Q: The target is an acyl carrier protein from Paraburkholderia.

Target sequence: MIETAVQKAIALQFGLGDASVNLDAPLSEYDADSLDLVELVMTIEDELDIEIPDDEFGDITLGTKLAGLTGRKLVEIATKFKG

Starting nanobody, numbered sequentially: QVQLVESGGGLVQAGGSLRLSCAASGSGVEISHTGWYRQAPGKERELVAAIFGAGYADYADSVKGRFTISRDNAKNTVYLQMNSLKPEDTAVYYCNFFAKDTDGDGYQKERYWGKGTPVTVSS

Computed backbone of the complex, before any changes:
């Protein structure tokens, strides 16, 4: 299930236990930066065997942390590319 | 297996310059995204410069205009040119890169970290 894959990827990358990951929490809550997002997307792509185009994430910059981006948004994006 | 060798750190006067290097070696390695992090004592590690896979570079506001990241793909080496250094730039600097394994199906991607190189900027 796509939600479960995204929750596991977030938990694995940020050292969270098996406790439920809140998909509605912004990734900035885990101090994620732009390369952490890249890694997270790569993990999701591998888990789901999909490719997510870079333009799905808009302009990723270092000067503005991942403002407002959530695991829920990643689920929405991954769903578009999971056939 | 991929190995990272960082160099170029040290002690420098405020206003001075340093150039950090991070060389990656290994069979079948293709570098994609790369960045430089720094961590000052008692502070969290922060990303200060990155080159994304399409080749565009970006910087944290605190270093923009002073630091330049570049990449030499023929040498699998990433550089951070640090100009107009300030005491607040004092930290251990770490290179980080993502590599695609070209020996397999082409989609085994890994994230690698350097051991860190100390930079001290004296006032």
């Amino acid at each position: 299930m796509i939600e479960t894959a995204v929750q596991k990827a977030i938990a694995l990358q940020f050292g969270l236990g098996d406790a439920s990951v809140n998909l509605d929490a912004p990734l900035s809550e885990y101090d994620a930066d732009s390369l952490d997002l890249v890694e997270l997307v790569m993990t999701i792509e591998d888990e789901l065997d999909i490719e997510i185009p870079d333009d799905e994430f808009g302009d990723i910059t270092l000067g503005t942390k991942l403002a407002g981006l959530t695991g829920r948004k990643l689920v929405e994006i991954a769903t578009k590319f999971k056939g | 297996q991929v190995q990272l060798v960082e160099s170029g750190g040290g002690l420098v006067q405020a206003g001075g310059s340093l150039r950090l290097s991070c060389a990656a070696s290994g069979s079948g390695v293709e570098i994609s995204h790369t960045g430089w992090y720094r961590q000052a004592p008692g502070k969290e590690r922060e990303l200060v410069a990155a080159i994304f896979g399409a080749g565009y570079a970006d910087y944290a506001d605190s270093v923009k205009g002073r630091f330049t990241i570049s990449r030499d793909n023929a040498k699998n080496t990433v550089y951070l040119q640090m100009n107009s250094l300030k005491p607040e730039d004092t930290a251990v600097y770490y290179c980080n890169f993502f590599a695609k394994d070209t020996d397999g199906d082409g989609y085994q991607k890994e994230r690698y970290w350097g051991k860190g190189t100390p930079v001290t900027v004296s006032s």

A: All structures and binding effects here are computed, and none has been measured.

Q: What do the binder swaps T34M and Y56I do?

A: Predicted affinity is about level, so the start remains the baseline. In CDR2, I56 trades tyrosine's hydrogen bond to the target's I60 backbone for packing against target L62. In CDR1, position 34 only grazes target L35 either way.

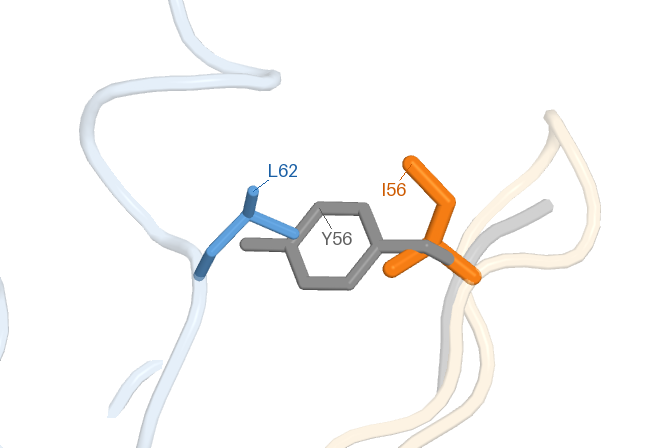
Y56I near target L62, with the old binder overlaid on the new pose, the old side chain gray, the new orange and target residues blue. The close-ups each come from a single predicted structure, whose polar contacts are dashed; the text counts only contacts that most of the models share.

Q: What about S32K, F98I, Q108E and K109I?

A: Predicted affinity rises, making this the baseline. K32 in CDR1 newly reaches target M42. In CDR3, I98 keeps target L35, E39 and M42 but releases V38, while I109 stays on M42 without lysine's salt bridge to target E45. E108 makes no lasting contact. More nonpolar packing around the methionine may help, though no swap is isolated.

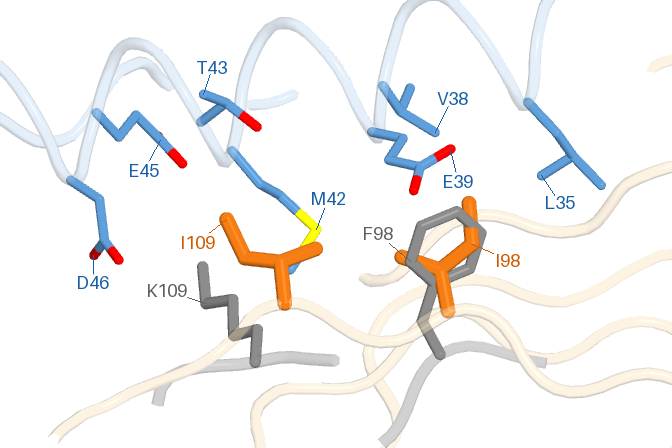
F98I and K109I with target L35, V38, E39, M42 and E45.

Q: And Y56I with K100R?

A: The calculation favors them, and both carry forward. In CDR3, R100 keeps lysine's salt bridge to target D46 and adds packing on M42, plausibly through its longer reach. Position 56 has no stable contact before or after, so arginine is the likelier contributor.

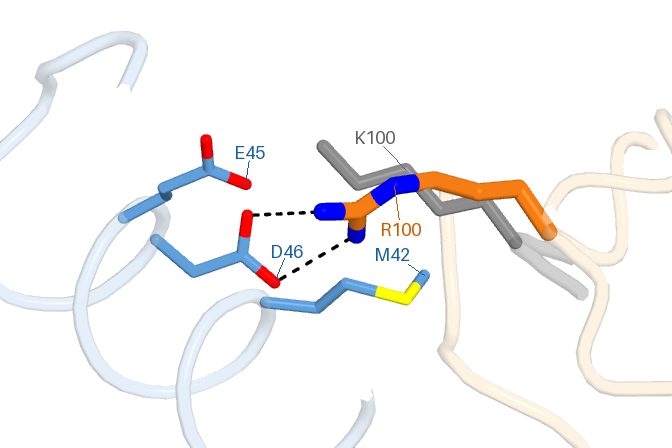
K100R beside target M42, E45 and D46.

Q: How do I31V, T34M and F52L fare?

A: This candidate is predicted to bind better and becomes the baseline. In CDR2, F52 lay against target S34, L35 and V38; L52 keeps V38 and reaches D54, while binder I56 settles on target D54 and D55. The smaller leucine may let the loop sit closer. Positions 31 and 34 still make little or no contact.

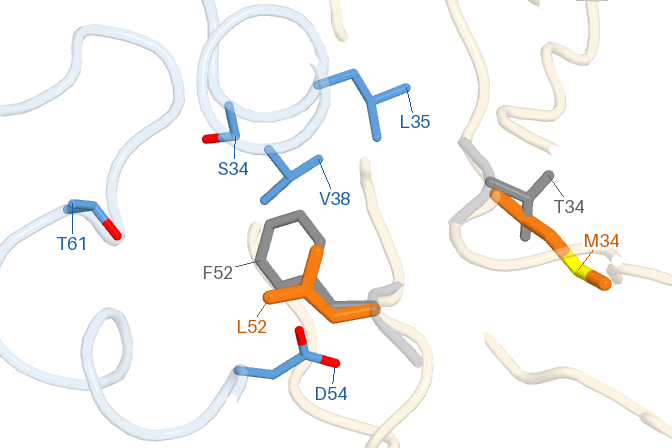
F52L and T34M with target S34, L35, V38 and D54.

Q: What happens with A50F, L52G, A54H and R100I?

A: Predicted affinity falls steeply, and no reliable pose emerges. The swaps put bulk where binder A50 meets target L35 and binder A54 meets target D54, and remove both the leucine's packing and the arginine's salt bridge. Any of these could matter.

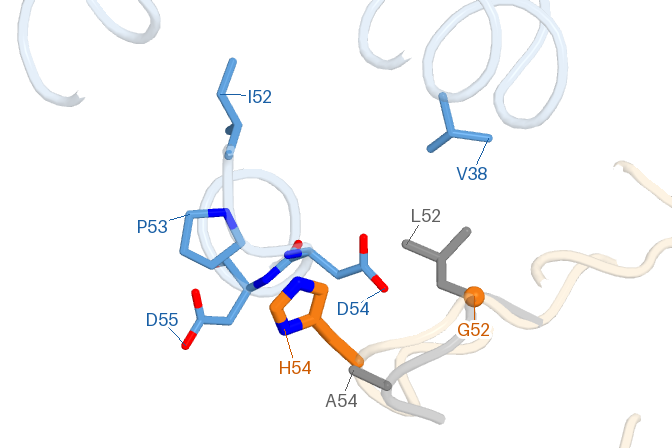
A54H and L52G laid onto the earlier pose, near target V38, D54 and D55.

Q: And L52V with D58K?

A: They are strongly disfavored by the calculation. The pose shifts, and V52 leaves target V38 and D54 for T61. In CDR2, D58 accepted hydrogen bonds from target S34 and the G63 backbone, a role lysine cannot fill. Framework residues Y37 and L47 also lose target D33.

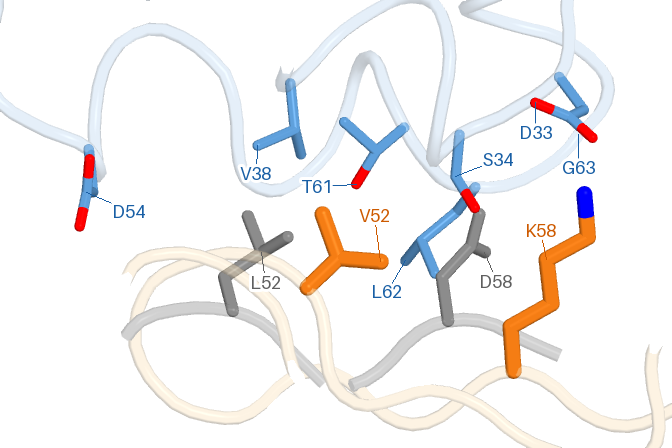
D58K and L52V with target S34, V38, D54, T61 and G63.

Q: What comes of H33G, A54F and I56T?

A: The candidate is predicted to bind worse. Glycine gives up CDR1's packing on target V38, which binder L52 also loses. F54 covers target D54 and D55 but lacks alanine's backbone hydrogen bond, and T56 leaves both aspartates. The ring apparently fails to make up for these losses.

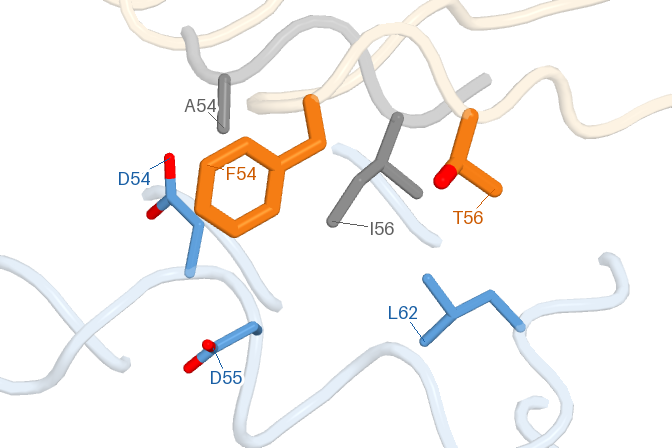
A54F and I56T beside target D54, D55 and L62.

Q: How about G35R and I109L?

A: Predicted affinity drops sharply, with no dependable pose. Binder G35 lies just at target L35, where a long, charged side chain may not fit. I109 rested on target M42 and T43; leucine is the milder change, but its effect cannot be separated.

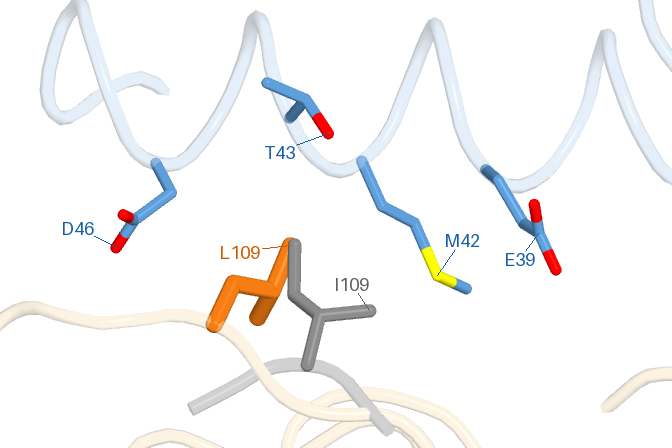
I109L with target E39, M42 and T43.

Q: And L52A with Y59N?

A: This pair is predicted to bind much worse. A52 keeps target D54 but loses V38, probably for lack of reach. N59 drops tyrosine's faint touch on target G63 and T64, and the framework lets go of target D33.

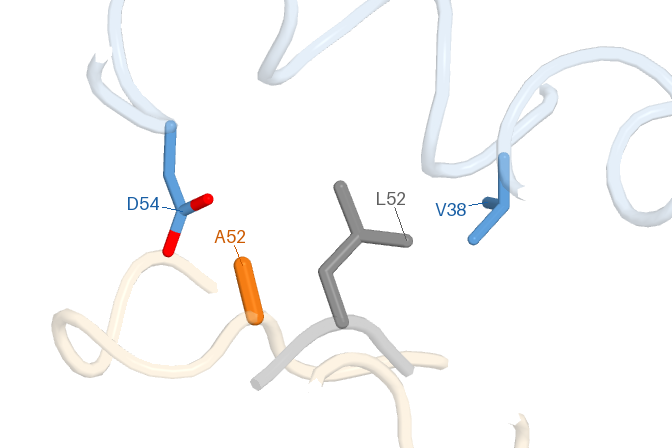
L52A beside target V38 and D54.

Q: What do H33M, A54Y, I98M and R111Y give?

A: The calculation heavily disfavors them and settles on no convincing pose. In CDR3, R111 formed salt bridges with target D36 and E39, which neutral tyrosine cannot. The other swaps alter residues resting on target V38, D54 and M42, so the cause is unresolved.

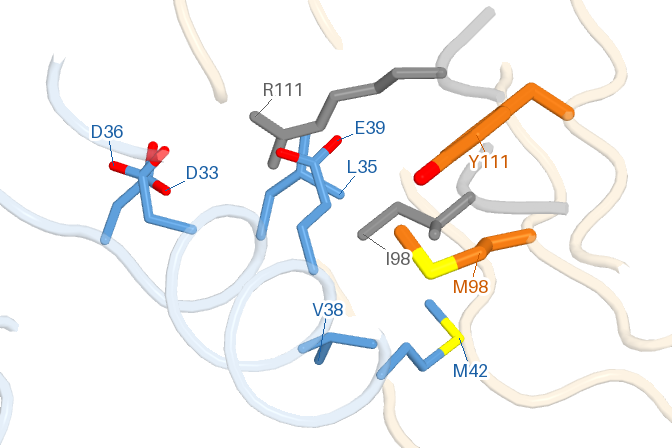
I98M and R111Y with target L35, D36, E39 and M42.

Q: And G35W, A50L, A54G and R100Y?

A: Predicted affinity falls a long way. W35 packs against target L35, but L50 loses alanine's contact there and the framework leaves target D33, suggesting crowding. G54 retains the backbone hydrogen bond to target D54. Y100 stays on target M42, exchanging the D46 salt bridge for a hydrogen bond to E45.

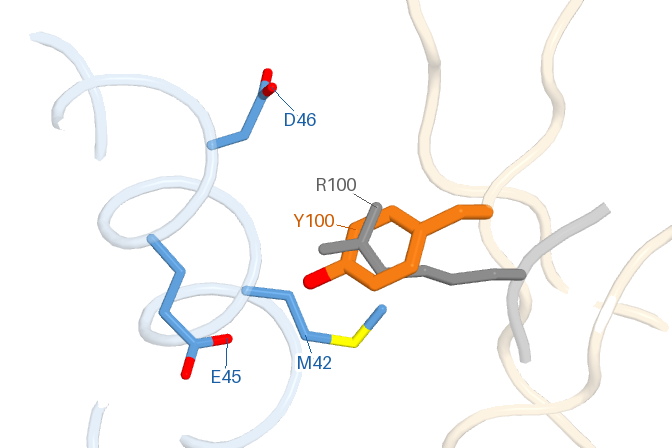
R100Y beside target M42, E45 and D46.

Q: What about A50K, Y59F, R100T and R111F?

A: They are predicted to bind far worse, without a trustworthy pose. Both arginines that paired with target D36, E39 and D46 are gone, and a charge replaces the alanine against target L35. Either seems costlier than removing the hydroxyl from binder Y59.

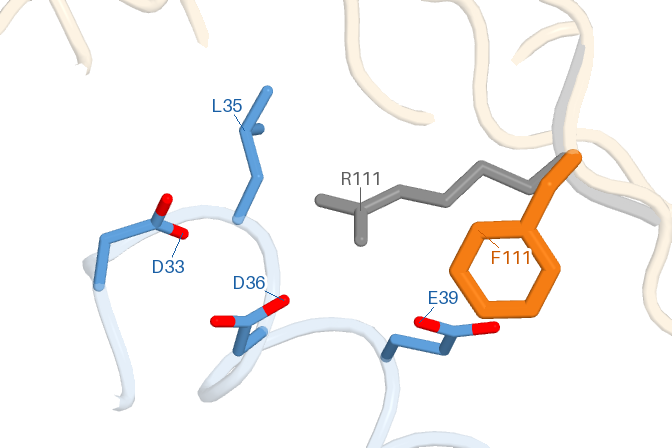
R111F laid onto the earlier pose, near target L35, D36 and E39.

Q: How does the candidate with A57G and I98L do?

A: It is disfavored by the calculation. L98 keeps target L35 and E39 but loses M42, hinting that side-chain shape matters here. Position 57 has no lasting contact either way, though neighboring I56 slips off target D54.

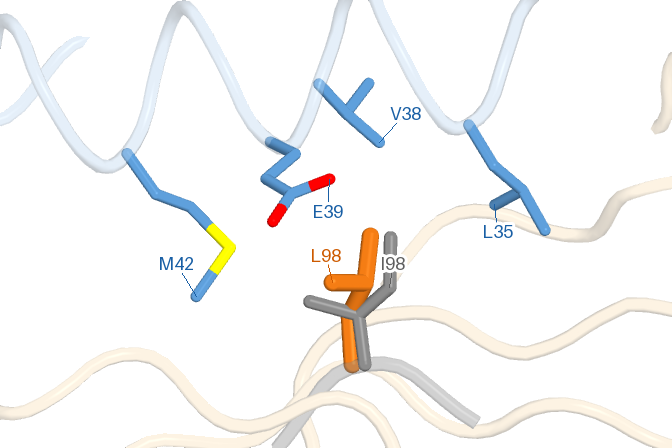
I98L with target L35, E39 and M42.

Q: And I56G with I98V?

A: Predicted affinity plunges, and the pose is uncertain. Glycine removes the side chain lying on target D54 and D55, while valine shortens the one spanning target L35, E39 and M42. Thinning both patches may be too much.

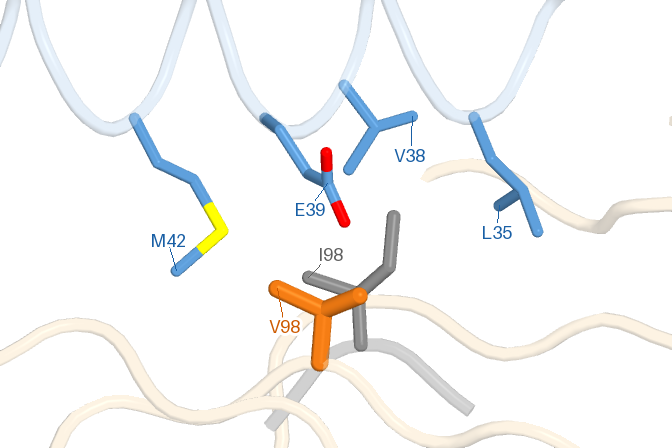
I98V near target L35, V38, E39 and M42.

Q: What do A50V and L52H do?

A: The calculation strongly disfavors this candidate. V50 loses target L35, and H52 keeps target D54 but trades V38 for T61. The framework again loses target D33, so the binder seems to sit differently.

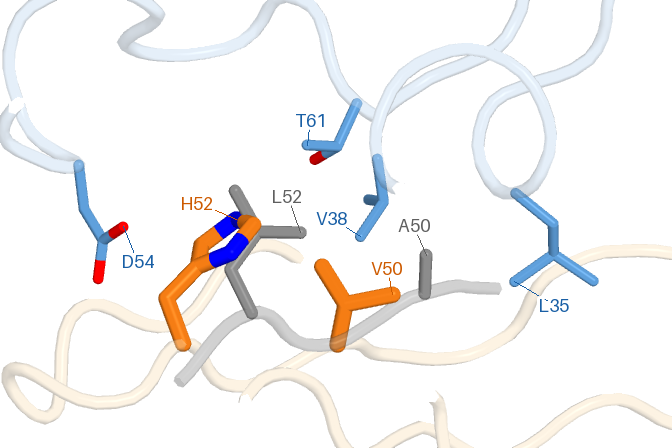
L52H and A50V with target L35, V38, D54 and T61.

Q: And Y59A with R100S?

A: Predicted affinity falls. Serine, short and uncharged, loses arginine's hold on target M42 and D46. A59 gives up only glancing contacts, but adjacent D58 loses its hydrogen bond to target S34, so both swaps may contribute.

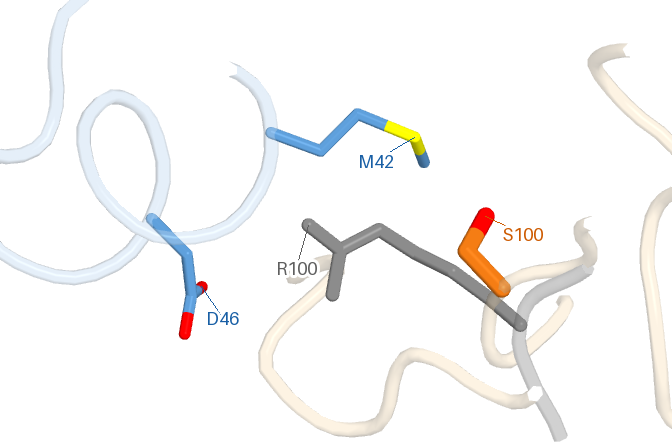
R100S beside target M42 and D46.

Q: What happens with G35R, L52W, N96R and I109Y?

A: They are predicted to bind much worse, and no credible pose is found. Binder G35 and N96 only brushed target L35, and arginines there may crowd that nonpolar spot. Large rings also replace the side chains on target V38 and M42.

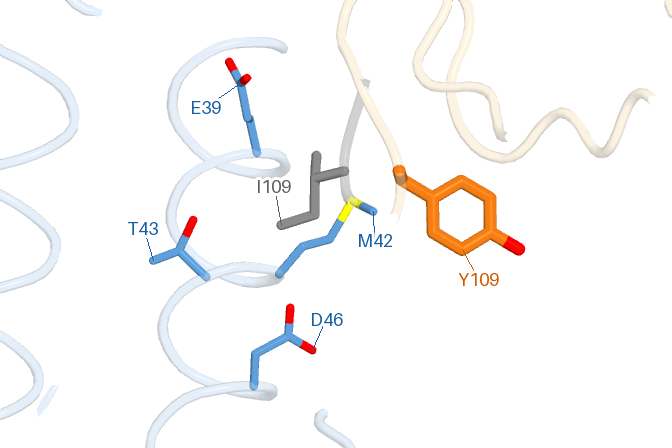
I109Y laid onto the earlier pose, near target E39, M42 and T43.

Q: And L52F with I98V?

A: Predicted affinity falls sharply, again with no reliable pose. F52 replaces the leucine on target V38 and D54, and V98 trims the isoleucine on target L35, E39 and M42. Earlier baselines accommodated F52, while both candidates with V98 lack a clear pose, making valine the stronger suspect.

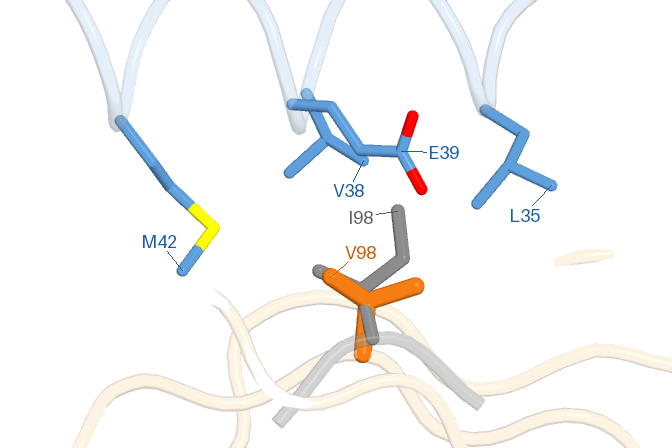
I98V with target L35, E39 and M42.

Q: Which design comes out best overall?

A: The baseline carrying I31V, S32K, T34M, F52L, Y56I, F98I, K100R, Q108E and K109I. It is predicted to bind far better than the start, with moderate confidence in its modelled interface.

Its sequence: QVQLVESGGGLVQAGGSLRLSCAASGSGVEVKHMGWYRQAPGKERELVAAILGAGIADYADSVKGRFTISRDNAKNTVYLQMNSLKPEDTAVYYCNFIARDTDGDGYEIERYWGKGTPVTVSS

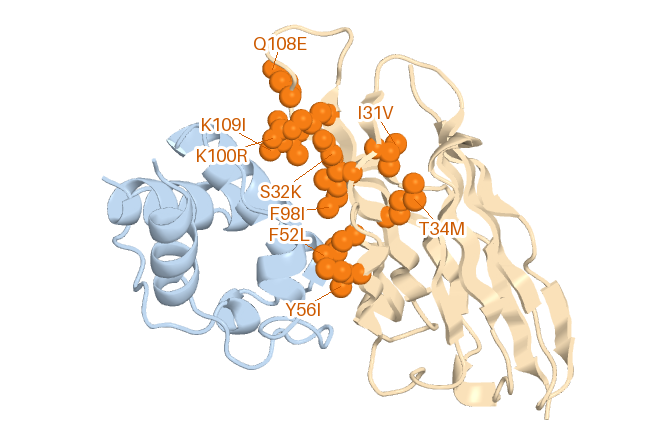
The final complex, with the target pale blue, the binder pale orange and side chains that differ from the start as orange spheres.

Q: What does this target want from a binder?

A: The predictions favor medium-sized nonpolar side chains on the target's L35, V38 and M42 patch: binder L52, I98 and I109, supported by K32 and H33. They favor binder R100 and R111 against target D46, D36 and E39. Binder A54 and I56 cover target D54 and D55, D58 hydrogen-bonds to target S34 and G63, and framework Y37 and L47 hold target D33.

They argue against enlarging binder G35 or A50, replacing L52 or I98 even with similar residues, and removing either arginine's charge. Since every candidate combines swaps, these preferences for individual positions remain inferences.